Minibinder substitutions against a bacterial RloB-like protein

Target, the RloB-like protein: MEQRELNKEEEEKYFPLPSKSPKLKNDEGTREMGELYPFLISGGTNTERYYFTHINDTTKYKFNIRPEYFSDESNYTEAFPKRINEVLKTNNDVKIFCVFDWDTIYGDDAKLKKHNCFKKQFKKEVSNGTVIICPSMPSIEYWFLLHFKNNTSLLKNYGEVSQLLAPYLRPCFPNSSPNKLKKLLKSEKYVSNPQWVRNLCAEGRLEKAIQRAEENILKAEKENDLENQSYSYVYKIFQTDKHNETLKWIKWIKWILQFLALASCFFIMM

Starting binder, 77 residues: MIDFDSPDWEIMRQMLEVDGLQSLEELYERGKARFRQIEDVESAEEYLRDYEREFGDSVTGRFNISALKEVIEEFKA

The site lies mainly along the target's N-terminal stretch. Binder helices 1 and 2 surround target Y14 and F15, helix 3 lies against the target's P16–P22 loop, and the end of helix 2 and the following loop pair with the backbone of target K23 and K25. All structures and binding effects here are computed, not measured.

Each mutant is built on and compared with the template, the best design so far, and its substitutions carry forward only if it becomes the template. Substituted residues are the binder's; their contact partners are the target's.

1. L21I changes a loop leucine that rests against Q3, R4, L6 and Y14. Predicted binding is essentially unchanged, and the template stays. I21 keeps all these partners but R4, so a similar aliphatic side chain seems to serve equally well.

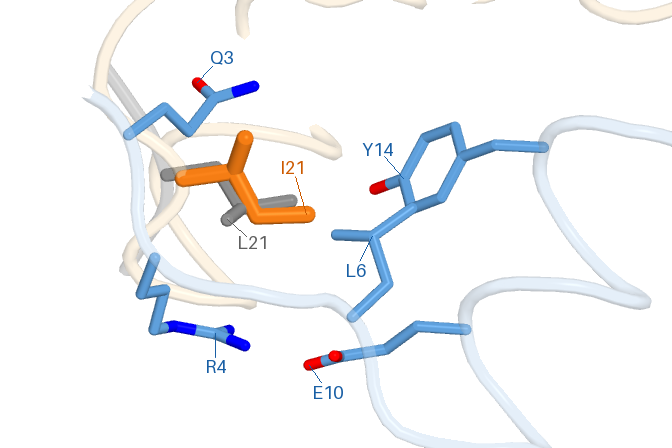
L21I, with the old side chain in gray, the new one in orange, and target Q3, R4, L6, E10 and Y14 in blue. Throughout, dashed lines are the polar contacts of just the one model drawn; a bond that most other predictions lack is treated as absent in the text.

2. A33S adds a hydroxyl to a helix 2 residue with no lasting target contact. It is expected to make little difference and is not kept. Serine also finds no stable partner, which probably explains the result.

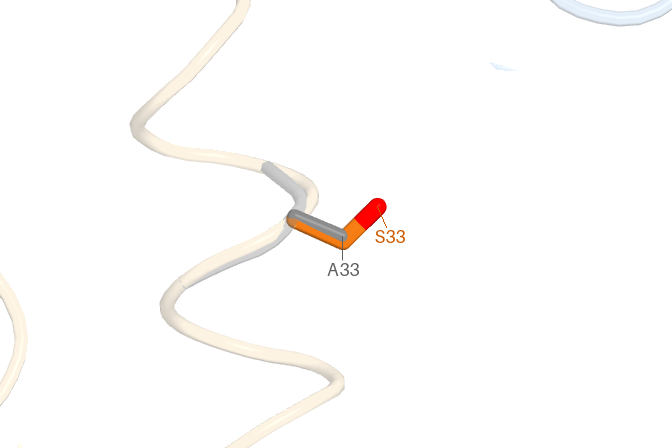
A33S, with no target residue near enough to draw.

3. L27I, E29A and Y51R span helices 2 and 3. L27 contacts L6, Y14 and F15, E29 has no regular partner, and Y51 lies on P18 and hydrogen-bonds to the P16 backbone. The mutant is predicted to impair binding. It cannot be placed reliably on the target; reshaping the hydrophobic contact at 27 or losing the ring against proline could be responsible.

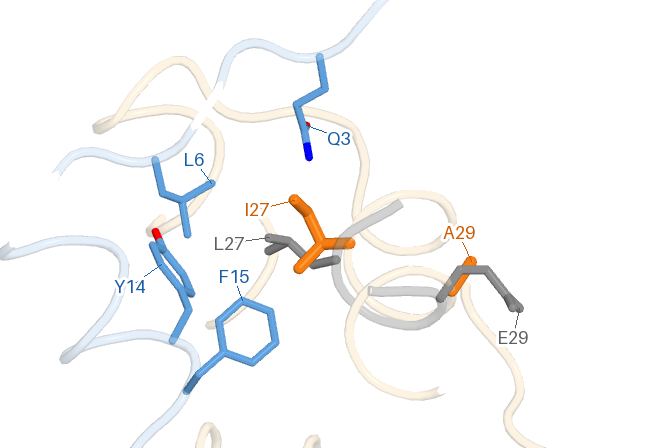
L27I and E29A overlaid on the template's pose, near target Q3, L6, Y14 and F15.

4. D19S, S23N and E26Q together remove two negative charges. D19, in helix 1, forms a salt bridge with K13 and a hydrogen bond with Y14, while S23 and E26 hydrogen-bond with Q3. The two acids also sit near target E10 and E2, respectively. This set is expected to hurt binding greatly. No dependable pose emerges, suggesting that any relief of repulsion is outweighed by lost polar contacts.

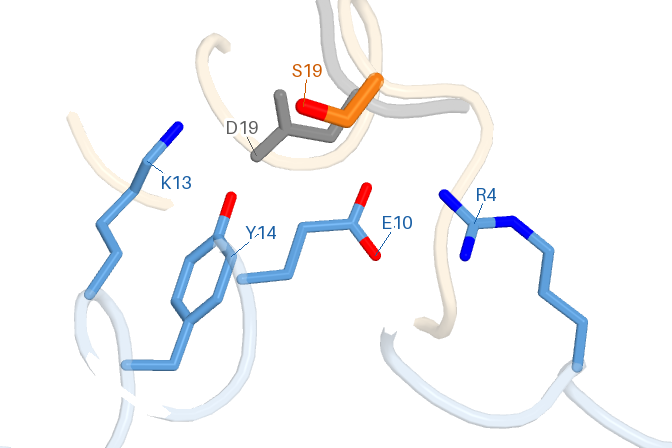
D19S on the template's pose, beside target R4, E10, K13 and Y14.

5. D19A, L27F and R34E alter two residues that touch Y14, plus the helix 2 arginine that pairs with E11 and leans on F15 and W255. They are predicted to impair binding severely, leaving the binder's position uncertain. Removing both salt bridges and putting an acid near target E11 is a plausible cause.

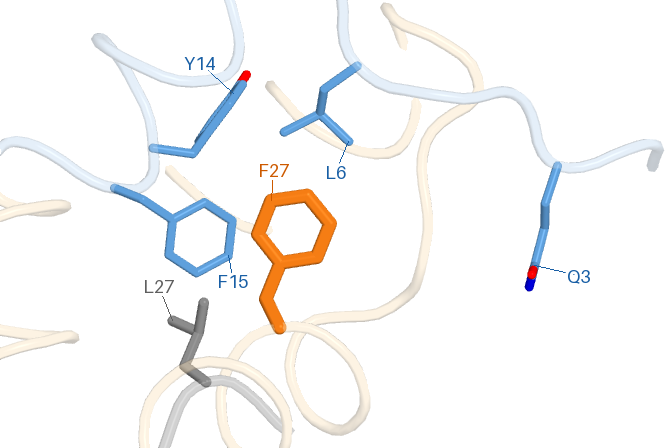
L27F among target Q3, L6, Y14 and F15.

6. S43Y enlarges a helix 3 serine that only grazes K23. This single substitution is expected to hurt binding badly. Without a trustworthy pose, the contacts give no explanation, though tyrosine may be too bulky to fit beside the target loop.

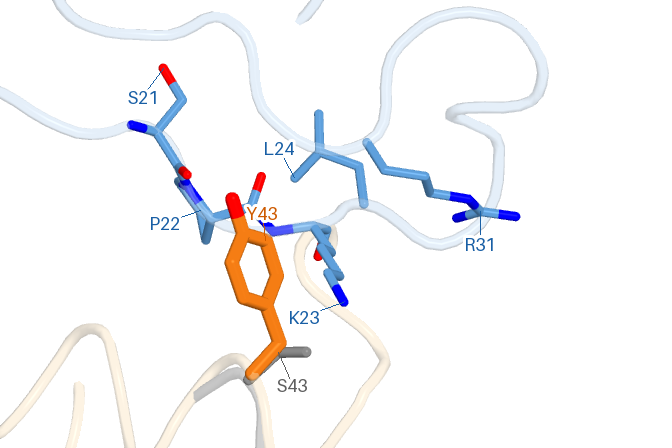
S43Y on the template's pose, with target S21–L24 and R31.

7. R34H, Y47M and N64Y replace the arginine paired with E11, a helix 3 tyrosine lying on P18 and P22, and a helix 4 asparagine hydrogen-bonded to the Y14 backbone. Binding is predicted to be greatly impaired. The mutant has no well-defined placement, perhaps because three separate anchors change at once.

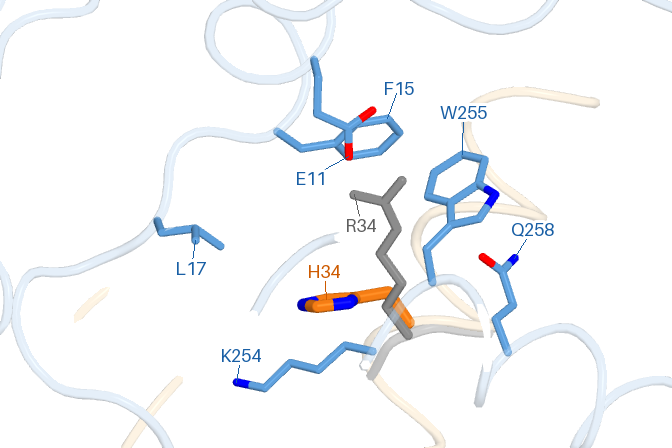
R34H on the template's pose, near target E11, F15, L17 and W255.

8. M12I, M15F and Y47V change two helix 1 methionines that contact Y14 (M15 also reaches K13) and the tyrosine on P18 and P22. The combination is expected to hurt binding, and its contacts are unresolved. Flexible methionines may fit around Y14 better, and valine may be too short to span the prolines.

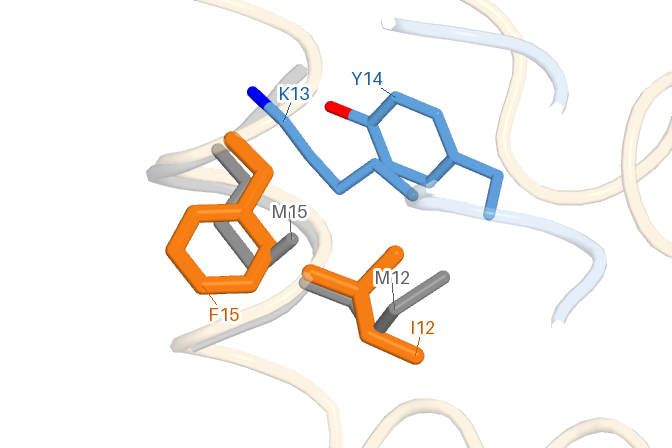
M15F and M12I on the template's pose, beside target K13 and Y14.

9. L27I, Y51M and F55D affect the leucine against L6, Y14 and F15 and two helix 3 rings on P18; F55 also meets P16, L17 and K62. This mutant is predicted to impair binding sharply. Its pose is unreliable, but a carboxylate would likely be costly to bury against the nonpolar P16–P18 stretch.

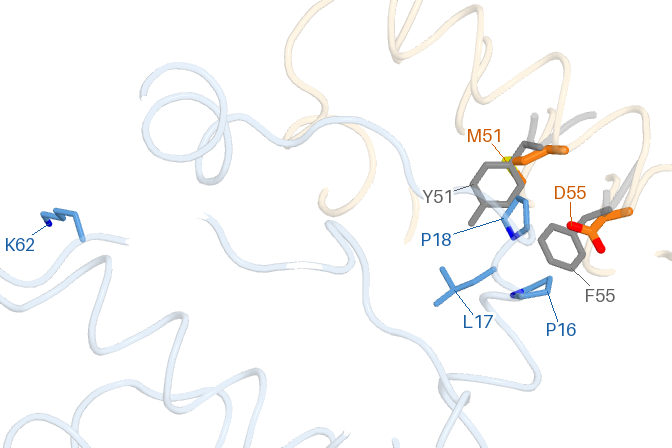
F55D and Y51M with target P16, L17, P18 and K62.

10. Q37S, E39R and Y51F change the residues paired backbone to backbone with K25 and K23, and remove the hydroxyl directed at the P16 backbone. Together they are expected to hurt binding greatly. The complex is poorly defined. Possible causes include that lost hydroxyl and a new positive charge beside the target's lysines.

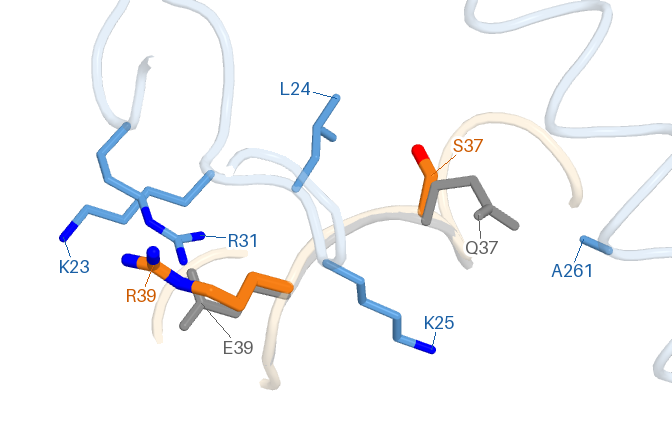
E39R and Q37S on the template's pose, near target K23–K25 and R31.

11. S23D, L27R and Q37R introduce charges at the loop serine bonded to Q3, the leucine against L6, Y14 and F15, and the glutamine paired with K25. The substitutions are predicted to impair binding and yield no convincing pose. Arginine probably suits the hydrophobic surroundings of position 27 poorly, though its effect is not isolated.

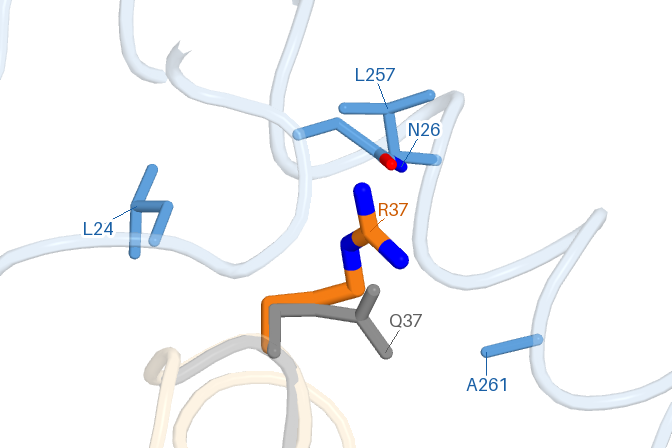
Q37R on the template's pose, with target L24, N26, L257 and A261.

12. F55L puts a smaller aliphatic group in place of the helix 3 ring that touches P16, L17, P18 and K62. It is predicted to improve binding greatly, and this mutant becomes the template. L55 retains those partners and adds Y37. Binder S58 now reaches K62, and binder T60 meets P16 and hydrogen-bonds to the K13 backbone. Leucine may let this end of the binder settle closer while keeping the contact nonpolar.

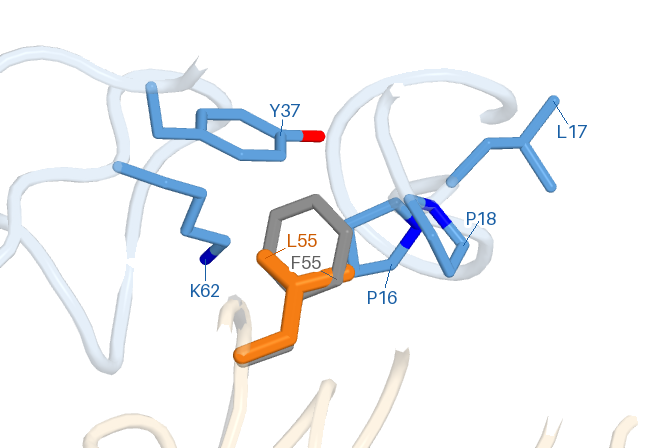
F55L against target P16, L17, P18, Y37 and K62.

13. L21F, E39V and F75M involve two loops and helix 4. In the template, L21 touches R4, L6 and Y14, E39 contacts L24 and forms a salt bridge with K23, and F75 has no consistent partner. The set is expected to help binding, and all three join F55L in the template. F21 lies on R4 and L6 but leaves Y14. V39 gives up the salt bridge, keeps the backbone pairing and rests against K23 and K25. Better nonpolar packing in the loops may be the reason, but no single substitution can be credited.

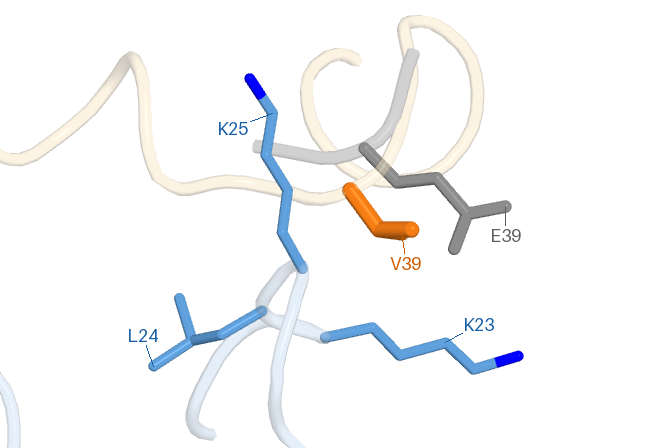
E39V beside target K23, L24 and K25.

14. L16Y, R30Q and R34F lie in helices 1 and 2. L16 sits against Y14, R30 touches Q3 and hydrogen-bonds to the R4 backbone, and R34 pairs with E11 while contacting F15 and W252. These changes are predicted to impair binding strongly. Y16 keeps only its backbone hydrogen bond to Y14, Q30 and F34 merely brush the target, and binder E46 switches its salt bridge from R31 to K20. The arginines likely supply reach and polar bonds that their replacements cannot match.

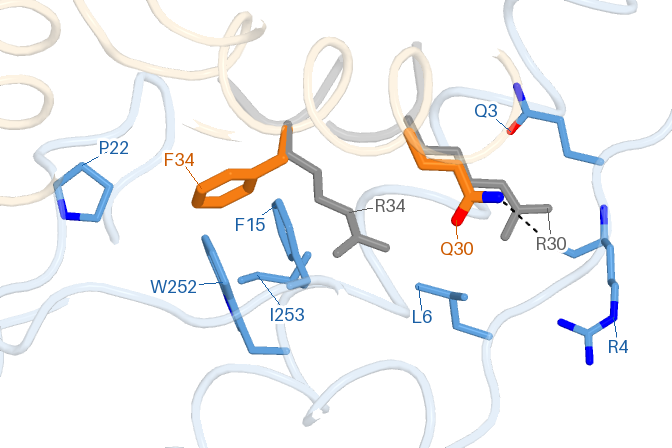
R34F and R30Q with target Q3, R4, L6, F15, P22 and W252.

15. V39G, L55F and N64E strip the side chain against K23 and K25, restore the ring on P16–P18, and replace the amide bonded to the Y14 backbone. The mutant is expected to hurt binding severely, and its placement is in doubt. Undoing F55L probably contributes; glycine may also loosen the loop, and glutamate cannot donate asparagine's hydrogen bond.

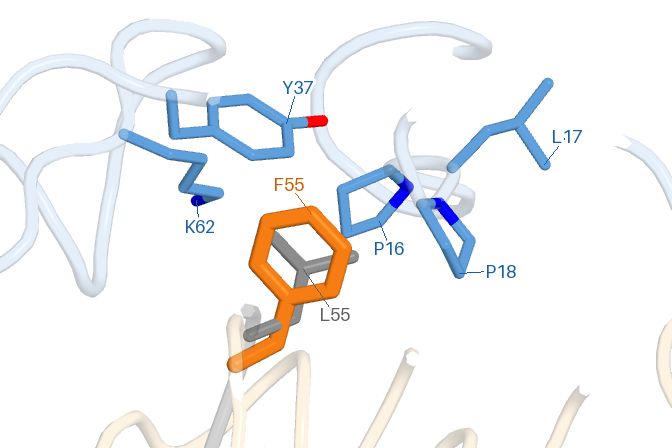
L55F on the template's pose, near target P16–P18, Y37 and K62.

16. N64G removes the helix 4 side chain that hydrogen-bonds to the Y14 backbone. On its own, it is predicted to impair binding greatly. G64 hardly reaches F15, and the binder shifts: its M12 leaves Y14, its I11 leaves D57 and P194, and its F35 moves onto F15 and L17. The amide appears to hold the binder in register, although glycine may also weaken the helix.

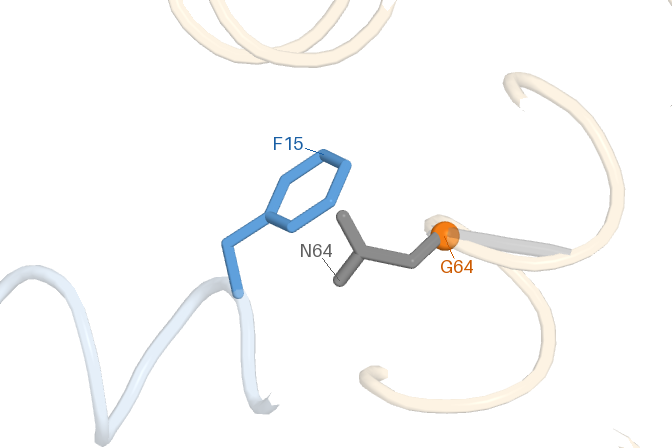
N64G next to target F15.

17. Q14M, L27F and R62K change a helix 1 glutamine hydrogen-bonded to R198, the leucine against L6, Y14 and F15, and a helix 4 arginine that skims D57. They are expected to hurt binding. M14 trades the hydrogen bond for packing against P194 and R198, F27 keeps leucine's partners, and the new lysine makes no lasting contact. Binder R30 loses its bond to R4 and binder R34 leaves W252, so the larger ring may be displacing its neighbors.

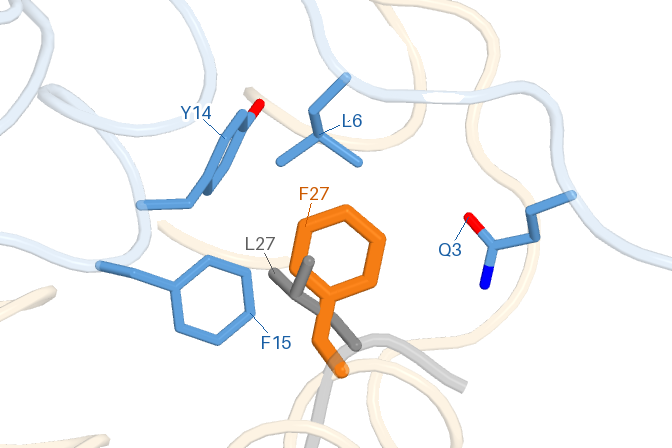
L27F with target Q3, L6, Y14 and F15.

The best design is mutant 13, which carries L21F, E39V, F55L and F75M. Its interface is modelled with confidence, and it is predicted to bind far better than the starting binder.

Final sequence: MIDFDSPDWEIMRQMLEVDGFQSLEELYERGKARFRQIVDVESAEEYLRDYERELGDSVTGRFNISALKEVIEEMKA

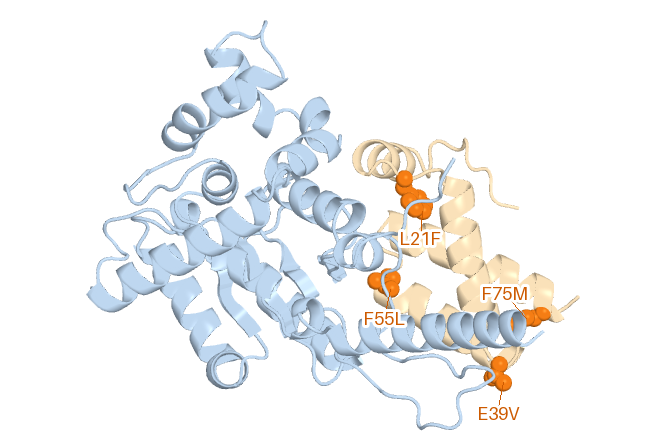
The final complex, with the target in pale blue, the binder in pale orange and the substituted side chains as orange spheres.

The predictions favor a binder that encloses target Y14 and follows the proline-rich loop after it. The clearest evidence comes from single substitutions: leucine over phenylalanine at binder position 55, asparagine over glycine at 64, and serine over tyrosine at 43. Position 21 accepts several hydrophobic side chains, and 33 takes alanine or serine.

With less certainty, the combined mutants favor keeping the binder's M12, M15, L16 and L27 as nonpolar cover for Y14, D19 and R34 as charged partners for K13 and E11, R30 for the R4 backbone, and Y47 and Y51 against the prolines. At 39, valine preserves the backbone pairing, and the salt bridge appears dispensable. The predictions argue against charges at 27 or 55, extra bulk at 27 or 43, and giving up the polar anchors at 19, 34 and 64.